# Side-chain replacements in a minibinder against L-fucose mutarotase

The target was a bacterial L-fucose mutarotase, with this sequence: MQQYALTLDLKDDPQLIVEYEHYHQQVWPEVLAAIRHVGVLEMKIFRTGNRMFMLMETSDDYDPQRAAEYFQSDAKSQQWEKLMDKFQQRIVGAPADVKWVAMDCCFQLSGQ

The starting design was an 83-residue minibinder: MKLEVEEKIGELENGKKFKYYIIKGEGFELDLKFRSSRLEYLEIDQVVTYDREKELFEVITENADEIIFTLDELIEYLEELLQ

Structure prediction before any mutation:
Amino acid sequence: MQQYALTLDLKDDPQLIVEYEHYHQQVWPEVLAAIRHVGVLEMKIFRTGNRMFMLMETSDDYDPQRAAEYFQSDAKSQQWEKLMDKFQQRIVGAPADVKWVAMDCCFQLSGQ
Amino acid sequence: MKLEVEEKIGELENGKKFKYYIIKGEGFELDLKFRSSRLEYLEIDQVVTYDREKELFEVITENADEIIFTLDELIEYLEELLQ
């Protein structure tokens, strides 16, 4: 099992944030299927203000590049990403082709 | 297909009011209160979004292309699409 931590912001507009969370109460079934297809076993998104944190658990053979290629080829995933663009705010300095920015683990208690 | 457009007034938690639209056709309804609505009709599967600040509409097509419309342009587009 692999673990990924990622961050992304929302546009700092309370109404847009409400609407963003509305869409995550019933994520499109096709998007959920695509996420599971690439080997994501669990995904949680946390928010405080306009800042978000995603924690993913994946299969051992999950590959971020292969997953990105799959989403890019999946029409529903692309429609979903275009919809999400209306609410999301890029992390300053993120690569142009990246929305969710990978975070480094800088401390782990159990590894002590 | 002929579409009916209803202008509605919503209310935020702080009591502030905002304008939104409901666009109705035979067998479907697009409620734009939460900004966007998924249009599923036969083989058509697009997303319609209302930007209240710009008073413009955006459509995300099946190929994830975006098209920007005024209200009148959107209605013409949808009526032709849904023939």
């Amino acid at each position: 099992m692999q673990q990924y931590a990622l961050t992304l912001d929302l546009k700092d507009d309370p109404q847009l944030i409400v609407e963003y969370e509305h869409y995550h109460q019933q994520v499109w079934p096709e998007v959920l299927a695509a996420i599971r297809h690439v080997g994501v076993l669990e995904m949680k998104i946390f928010r405080t203000g306009n800042r978000m944190f995603m924690l993913m658990e994946t299969s051992d053979d999950y590959d971020p590049q292969r997953a990105a290629e799959y989403f890019q080829s999946d029409a529903k995933s692309q429609q979903w990403e275009k919809l999400m663009d209306k609410f999301q705010q890029r992390i300053v300095g993120a690569p142009a082709d990246v929305k969710w920015v990978a975070m480094d683990c800088c401390f782990q208690l159990s590894g002590q | 297909m002929k579409l009916e457009v209803e202008e509605k007034i919503g209310e935020l938690e702080n009591g502030k009011k905002f304008k939104y639209y409901i666009i109705k056709g035979e067998g479907f309804e697009l409620d734009l209160k939460f900004r966007s609505s998924r249009l599923e009709y036969l083989e058509i599967d697009q997303v319609v979004t209302y930007d209240r600040e710009k008073e413009l509409f955006e459509v995300i097509t099946e190929n994830a292309d975006e098209i920007i419309f005024t209200l009148d342009e959107l209605i013409e587009y949808l009526e032709e699409l849904l023939q």

Every structure and change in binding described here was computed, and none was measured.

## L12M and S36A

We begin with two replacements in the binder, L12M and S36A, which together increased predicted affinity by a large margin. On the first strand, methionine rested against the target's Gln15, as leucine had. On the fourth, alanine kept both the packing and the backbone hydrogen bond that serine had made with the target's Tyr23.

Notice that the partners stayed the same, so the contacts offered little explanation. Perhaps shedding a hydroxyl helped beside an aromatic ring, or the flexible methionine fitted more comfortably, but we could credit neither replacement alone. This variant became the baseline, the best design so far, on which the next was built.

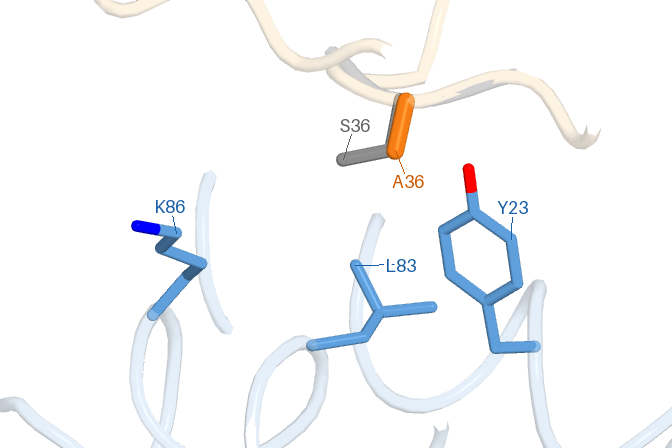
S36A with the target's Tyr23, Leu83 and Lys86, showing the old side chain in gray, the new one in orange and the target's residues in blue. In every panel, a dashed line is a polar contact in that particular model; the discussion ignores those that don't recur across predictions.

## F18M and R35E

With F18M and R35E, the design ranked far worse than the baseline. The binder's Phe18, on the second strand, had only grazed the target's Gln15, and methionine found no lasting partner. Arg35, in a binder loop, had lain against the target's Leu16, Glu19 and Phe87 and formed a salt bridge with Glu19.

Glutamate lost that packing and, although it made a backbone hydrogen bond to Glu19, put one negative charge beside another. The charge reversal was the likelier culprit, though the pairing left that unproven. Neither replacement was kept.

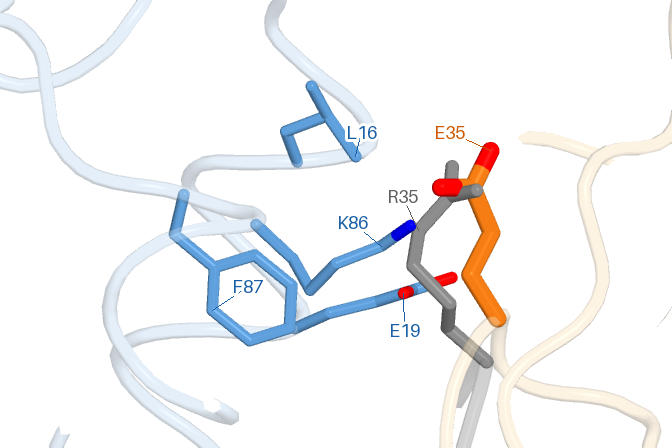
R35E with the target's Leu16, Glu19, Lys86 and Phe87.

## D45N

Predicted affinity decreased with D45N. On the binder's fifth strand, Asp45 had pressed against the target's Lys76, formed a salt bridge with it and made a backbone hydrogen bond to Gln79. It had also sat near the target's like-charged Glu30.

Asparagine, similar in size but neutral, relieved that repulsion but was left with only a hydrogen bond to Lys76. Apparently the aspartate's attractions outweighed its awkward neighbor, and it stayed.

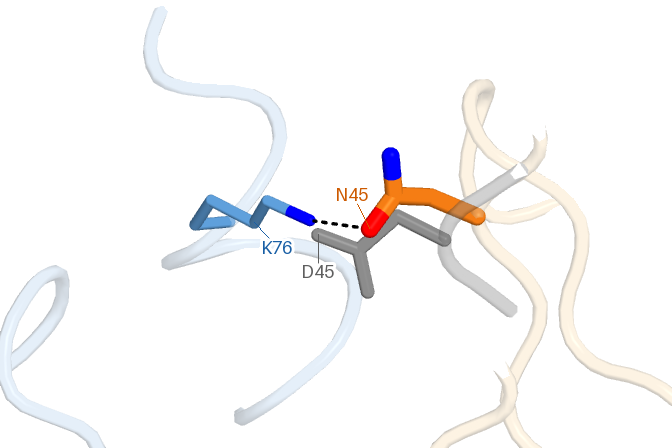
D45N beside the target's Lys76.

## F34R and E66S

The variant combining F34R and E66S ranked far lower. Phe34, in a binder loop, had leaned on Glu19 and His22 of a target helix. Arginine still touched His22 and hydrogen-bonded to it, but you might have expected a salt bridge with Glu19, and none appeared.

Meanwhile, on the seventh strand, the binder's Glu66 had touched the target's Lys82 and paired with Lys86. The short, neutral serine lost that salt bridge and only brushed Lys82. Either change could have been costly, and both were dropped.

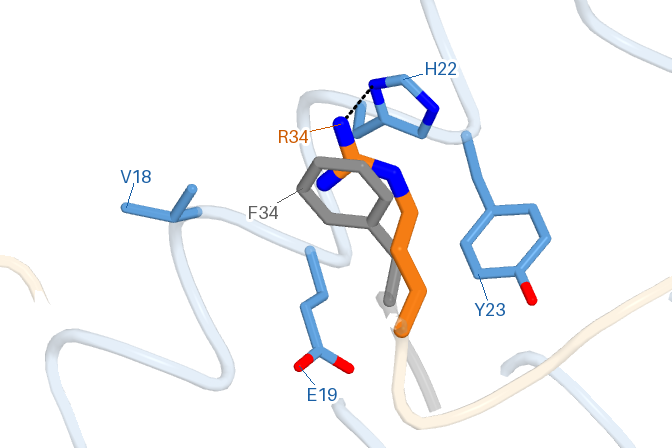
F34R with the target's Val18, Glu19, His22 and Tyr23.

## F34K

On its own, F34K caused a large decrease in predicted affinity. Lysine gave up the phenylalanine's contacts with the target's Glu19 and His22, and made only a glancing one with Tyr23. A nearby acid did not guarantee a salt bridge, and a thin, flexible chain seemed a poor substitute for a broad ring. The baseline stood.

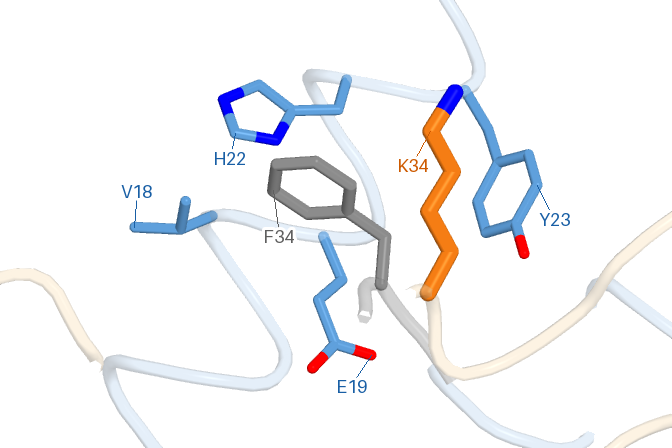
F34K with the target's Val18, Glu19, His22 and Tyr23.

## I60L

The I60L variant ranked far worse. Ile60, on the binder's sixth strand, had nestled against Gln79, Lys82 and Leu83 of a target helix. Leucine kept Gln79 and Lys82 but lost Leu83, the hydrophobic member of that group. Nearby, the binder's Ala64 and Glu66 lost their packing with the target's Gln78 and Lys82, respectively.

These two side chains have the same atoms and differ in where they branch. That suggested a site sensitive to shape as well as hydrophobicity, and isoleucine was retained.

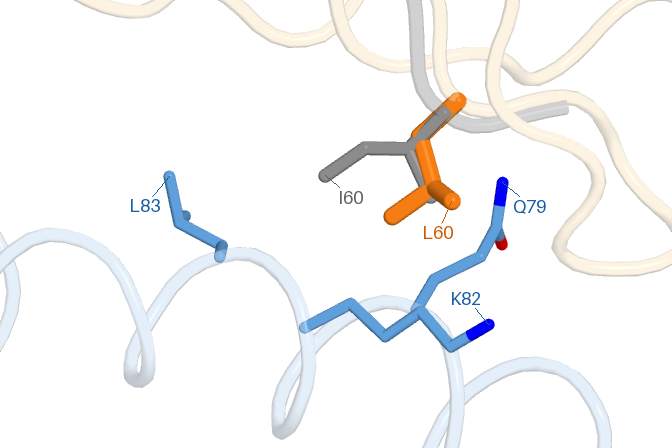
I60L with the target's Gln79, Lys82 and Leu83.

## F34L

Back in the binder's loop, F34L decreased predicted affinity, though less severely than lysine had. Leucine preserved the contacts with the target's Glu19 and His22 and added a backbone hydrogen bond to Tyr23.

So why the decline? Touching the same residues need not mean covering them equally well, and a flat aromatic ring may have suited this surface better than a smaller, branched chain. Phe34 remained.

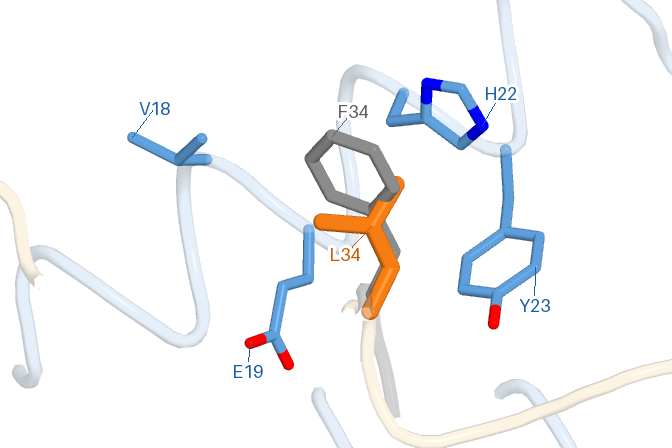
F34L with the target's Val18, Glu19, His22 and Tyr23.

## F34N and A36L

Together, F34N and A36L ranked far below the baseline. The complex could not be modelled reliably, so we had no new contacts to read. Asparagine removed the ring that had met the target's Glu19 and His22, while leucine added bulk where the binder's backbone bonded to Tyr23. Lost packing and crowding were both plausible causes, and the variant was set aside.

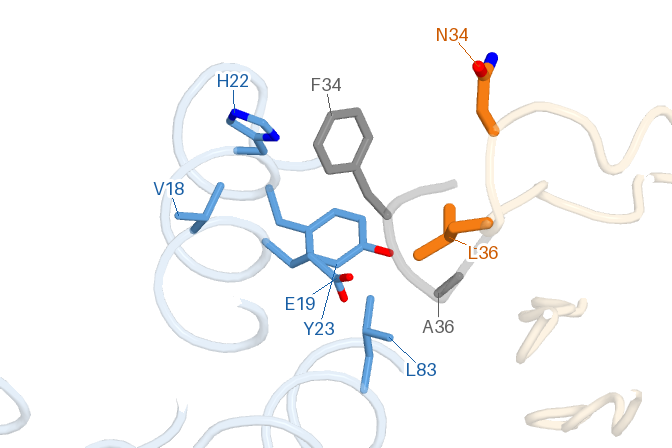
A36L and F34N with the target's Val18, Glu19, His22, Tyr23 and Leu83.

## E62T

Predicted affinity went down with E62T. Glu62 sat in a binder loop at the fringe of the interface, just skimming the target's Ala75 and Gln79, and the shorter, neutral threonine did the same. The contacts did not explain this result, and glutamate was kept.

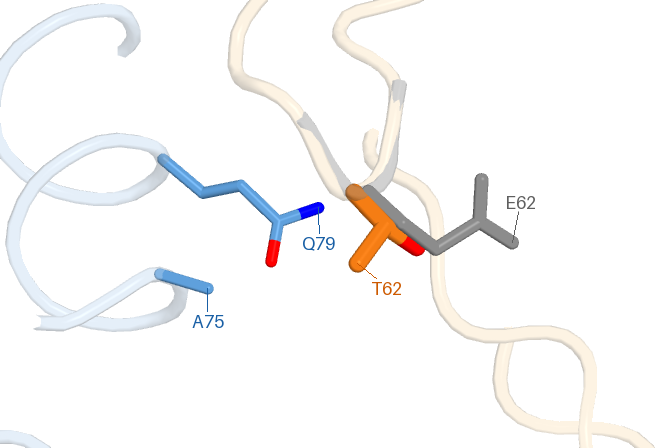
E62T beside the target's Ala75 and Gln79.

## M12R and D45G

A large drop in predicted affinity followed M12R and D45G. At binder position 12, arginine stayed against the target's Gln15 and added a hydrogen bond to it. At position 45, glycine kept the backbone bond to the target's Gln79 but had no side chain to offer Lys76, so both the packing and the salt bridge disappeared.

Glycine also tends to destabilize strands. Losing the aspartate fitted what we saw with D45N, but arginine's share could not be separated out, and neither replacement went forward.

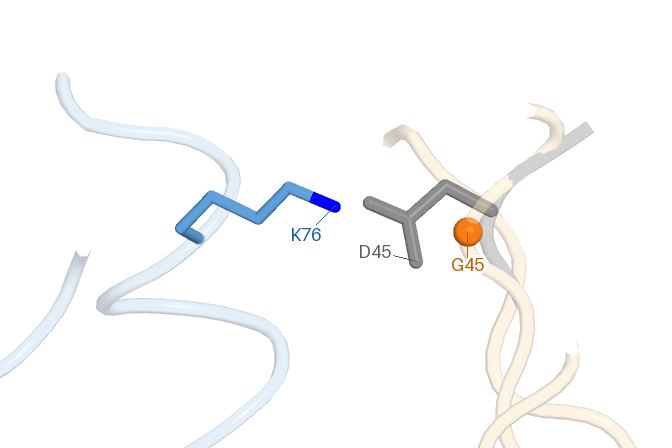
D45G beside the target's Lys76.

## M12D

The design carrying M12D ranked lower than the baseline. Aspartate still touched the target's Gln15, and the binder's neighboring Glu13 even gained contacts with the target's Pro14, Gln15 and Val18. The binder's Arg35, however, lost touch with the target's Phe87.

Added contacts, then, did not ensure a better rank. A short, charged side chain may have covered Gln15 less well than methionine, which stayed in place.

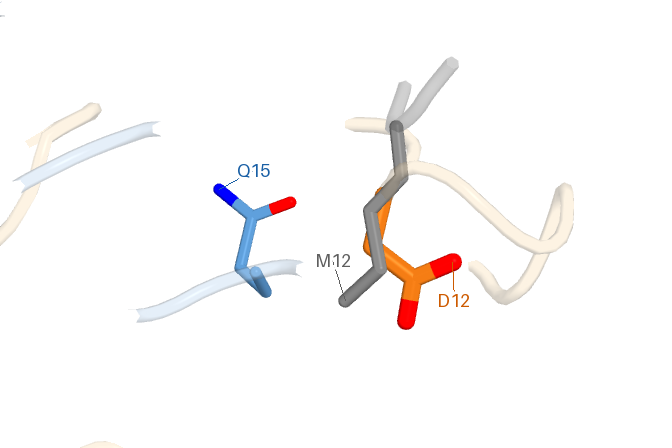
M12D beside the target's Gln15.

## E62K

Reversing a charge with E62K also decreased predicted affinity. Like glutamate, lysine made only faint contact with the target's Ala75 and Gln79, while the binder's Asp45 lost its packing against the target's Lys76.

Since both threonine and lysine ranked worse here, the negative charge may have been useful at a distance, near a target helix bearing several lysines. No direct contact established that. The baseline was unchanged.

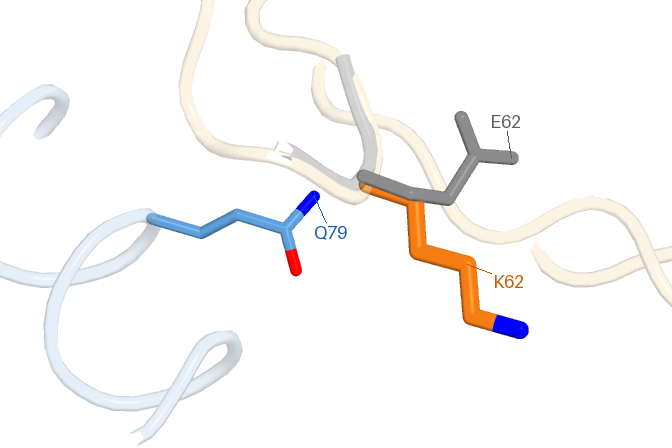
E62K beside the target's Gln79.

## E58P

With E58P, predicted affinity increased. Glu58, on the binder's sixth strand, had formed a salt bridge with the target's Lys86, which proline only brushed. Elsewhere, the binder's Met12 picked up the target's Pro14 and its Phe18 settled against Gln15, while its Glu66 lost contact with Lys82.

Proline often disrupts strands, so this was hard to anticipate. The target's Lys86 still had the binder's Glu66 as a partner, perhaps making Glu58 dispensable, and a more constrained backbone may have seated the binder a little differently. This variant became the new baseline.

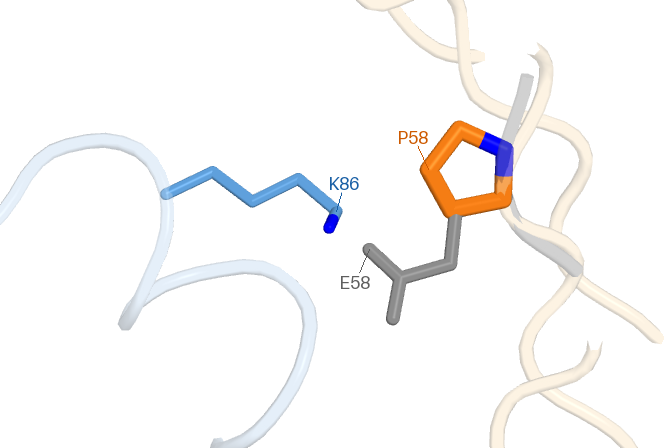
E58P beside the target's Lys86.

## E66L

On that baseline, E66L ranked far worse, and no dependable binding arrangement emerged. The binder's Glu66 had supplied the remaining salt bridge to the target's Lys86, which a hydrophobic leucine could not form. The acid probably mattered, a reading consistent with the earlier variant containing E66S, and it was retained.

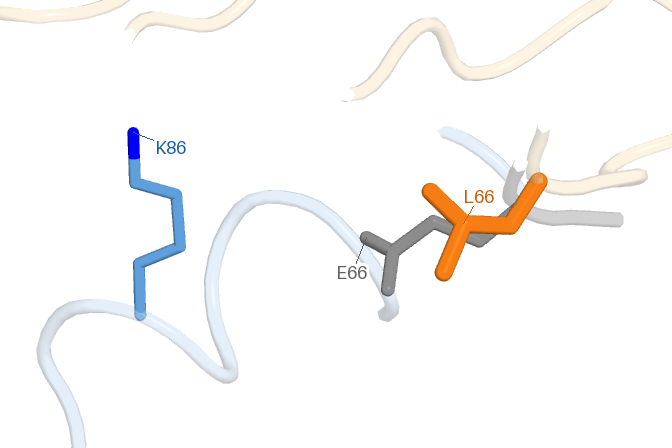
E66L beside the target's Lys86.

## F34Y

Predicted affinity was essentially unchanged by F34Y. Tyrosine lay against the target's Glu19 and His22 just as phenylalanine had, and its hydroxyl gained no hydrogen bond to the target. As the only replacement here that kept an aromatic ring, and the only one that held its rank, it supported the idea that the ring mattered. With no clear gain, Phe34 stayed.

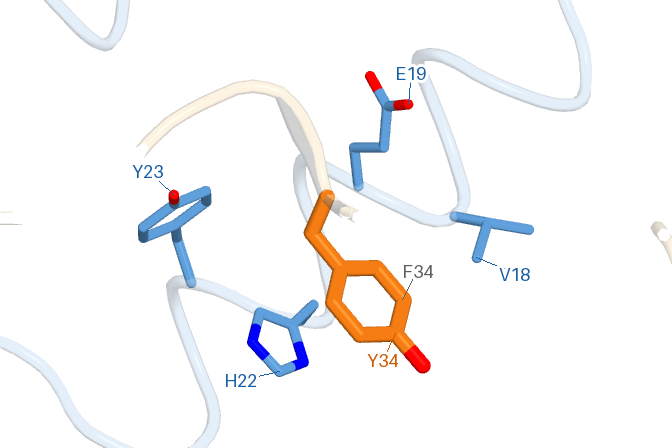
F34Y with the target's Val18, Glu19, His22 and Tyr23.

## I60S

The I60S replacement brought a large decrease in predicted affinity and left the binder's placement uncertain. Small, polar serine presumably could not cover the surface that isoleucine had occupied on the target's Gln79, Lys82 and Leu83. Taken with I60L, this suggested a need for both hydrophobic bulk and a particular shape. The baseline held.

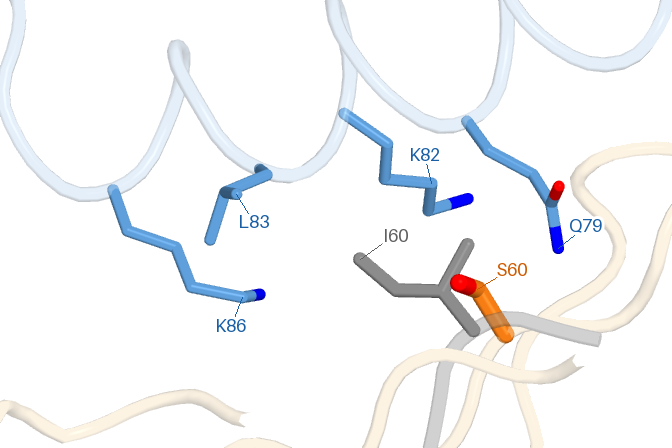
I60S with the target's Gln79, Lys82, Leu83 and Lys86.

## What the predictions favored

The best design overall carried L12M, S36A and E58P. It ranked far higher than the start, with a confidently modelled interface, and had this sequence: MKLEVEEKIGEMENGKKFKYYIIKGEGFELDLKFRASRLEYLEIDQVVTYDREKELFPVITENADEIIFTLDELIEYLEELLQ

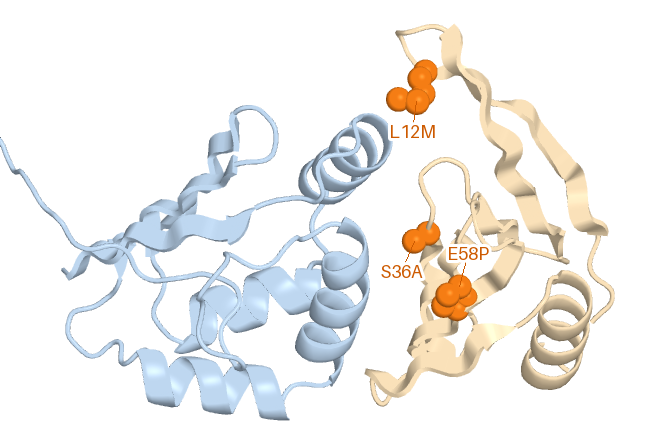
The whole final complex, with the target in pale blue, the binder in pale orange and the side chains that differ from the start as orange spheres.

So what did this target want? The predictions favored two well-fitted hydrophobic side chains on the binder: an aromatic ring at position 34 against the target's Glu19 and His22, and isoleucine at 60 against Gln79, Lys82 and Leu83. They also favored acids at binder positions 45 and 66, facing the target's Lys76 and Lys86. Arginine at 35, facing the target's Glu19, appeared useful too, although it was only changed as part of a pair.

Methionine at 12 and alanine at 36 were favored together, beside the target's Gln15 and Tyr23, as were proline at 58 and glutamate at 62 for less clear reasons. The binder's Arg38 and Val47 lay against the target's Trp28, but were never varied.

The changes to avoid, by these predictions, were losing the ring at 34, reshaping or shrinking the side chain at 60, removing the acids at 45, 62 or 66, and putting aspartate at 12. An acid at 35 and extra bulk at 36 were suspect as well, on the weaker evidence of paired replacements.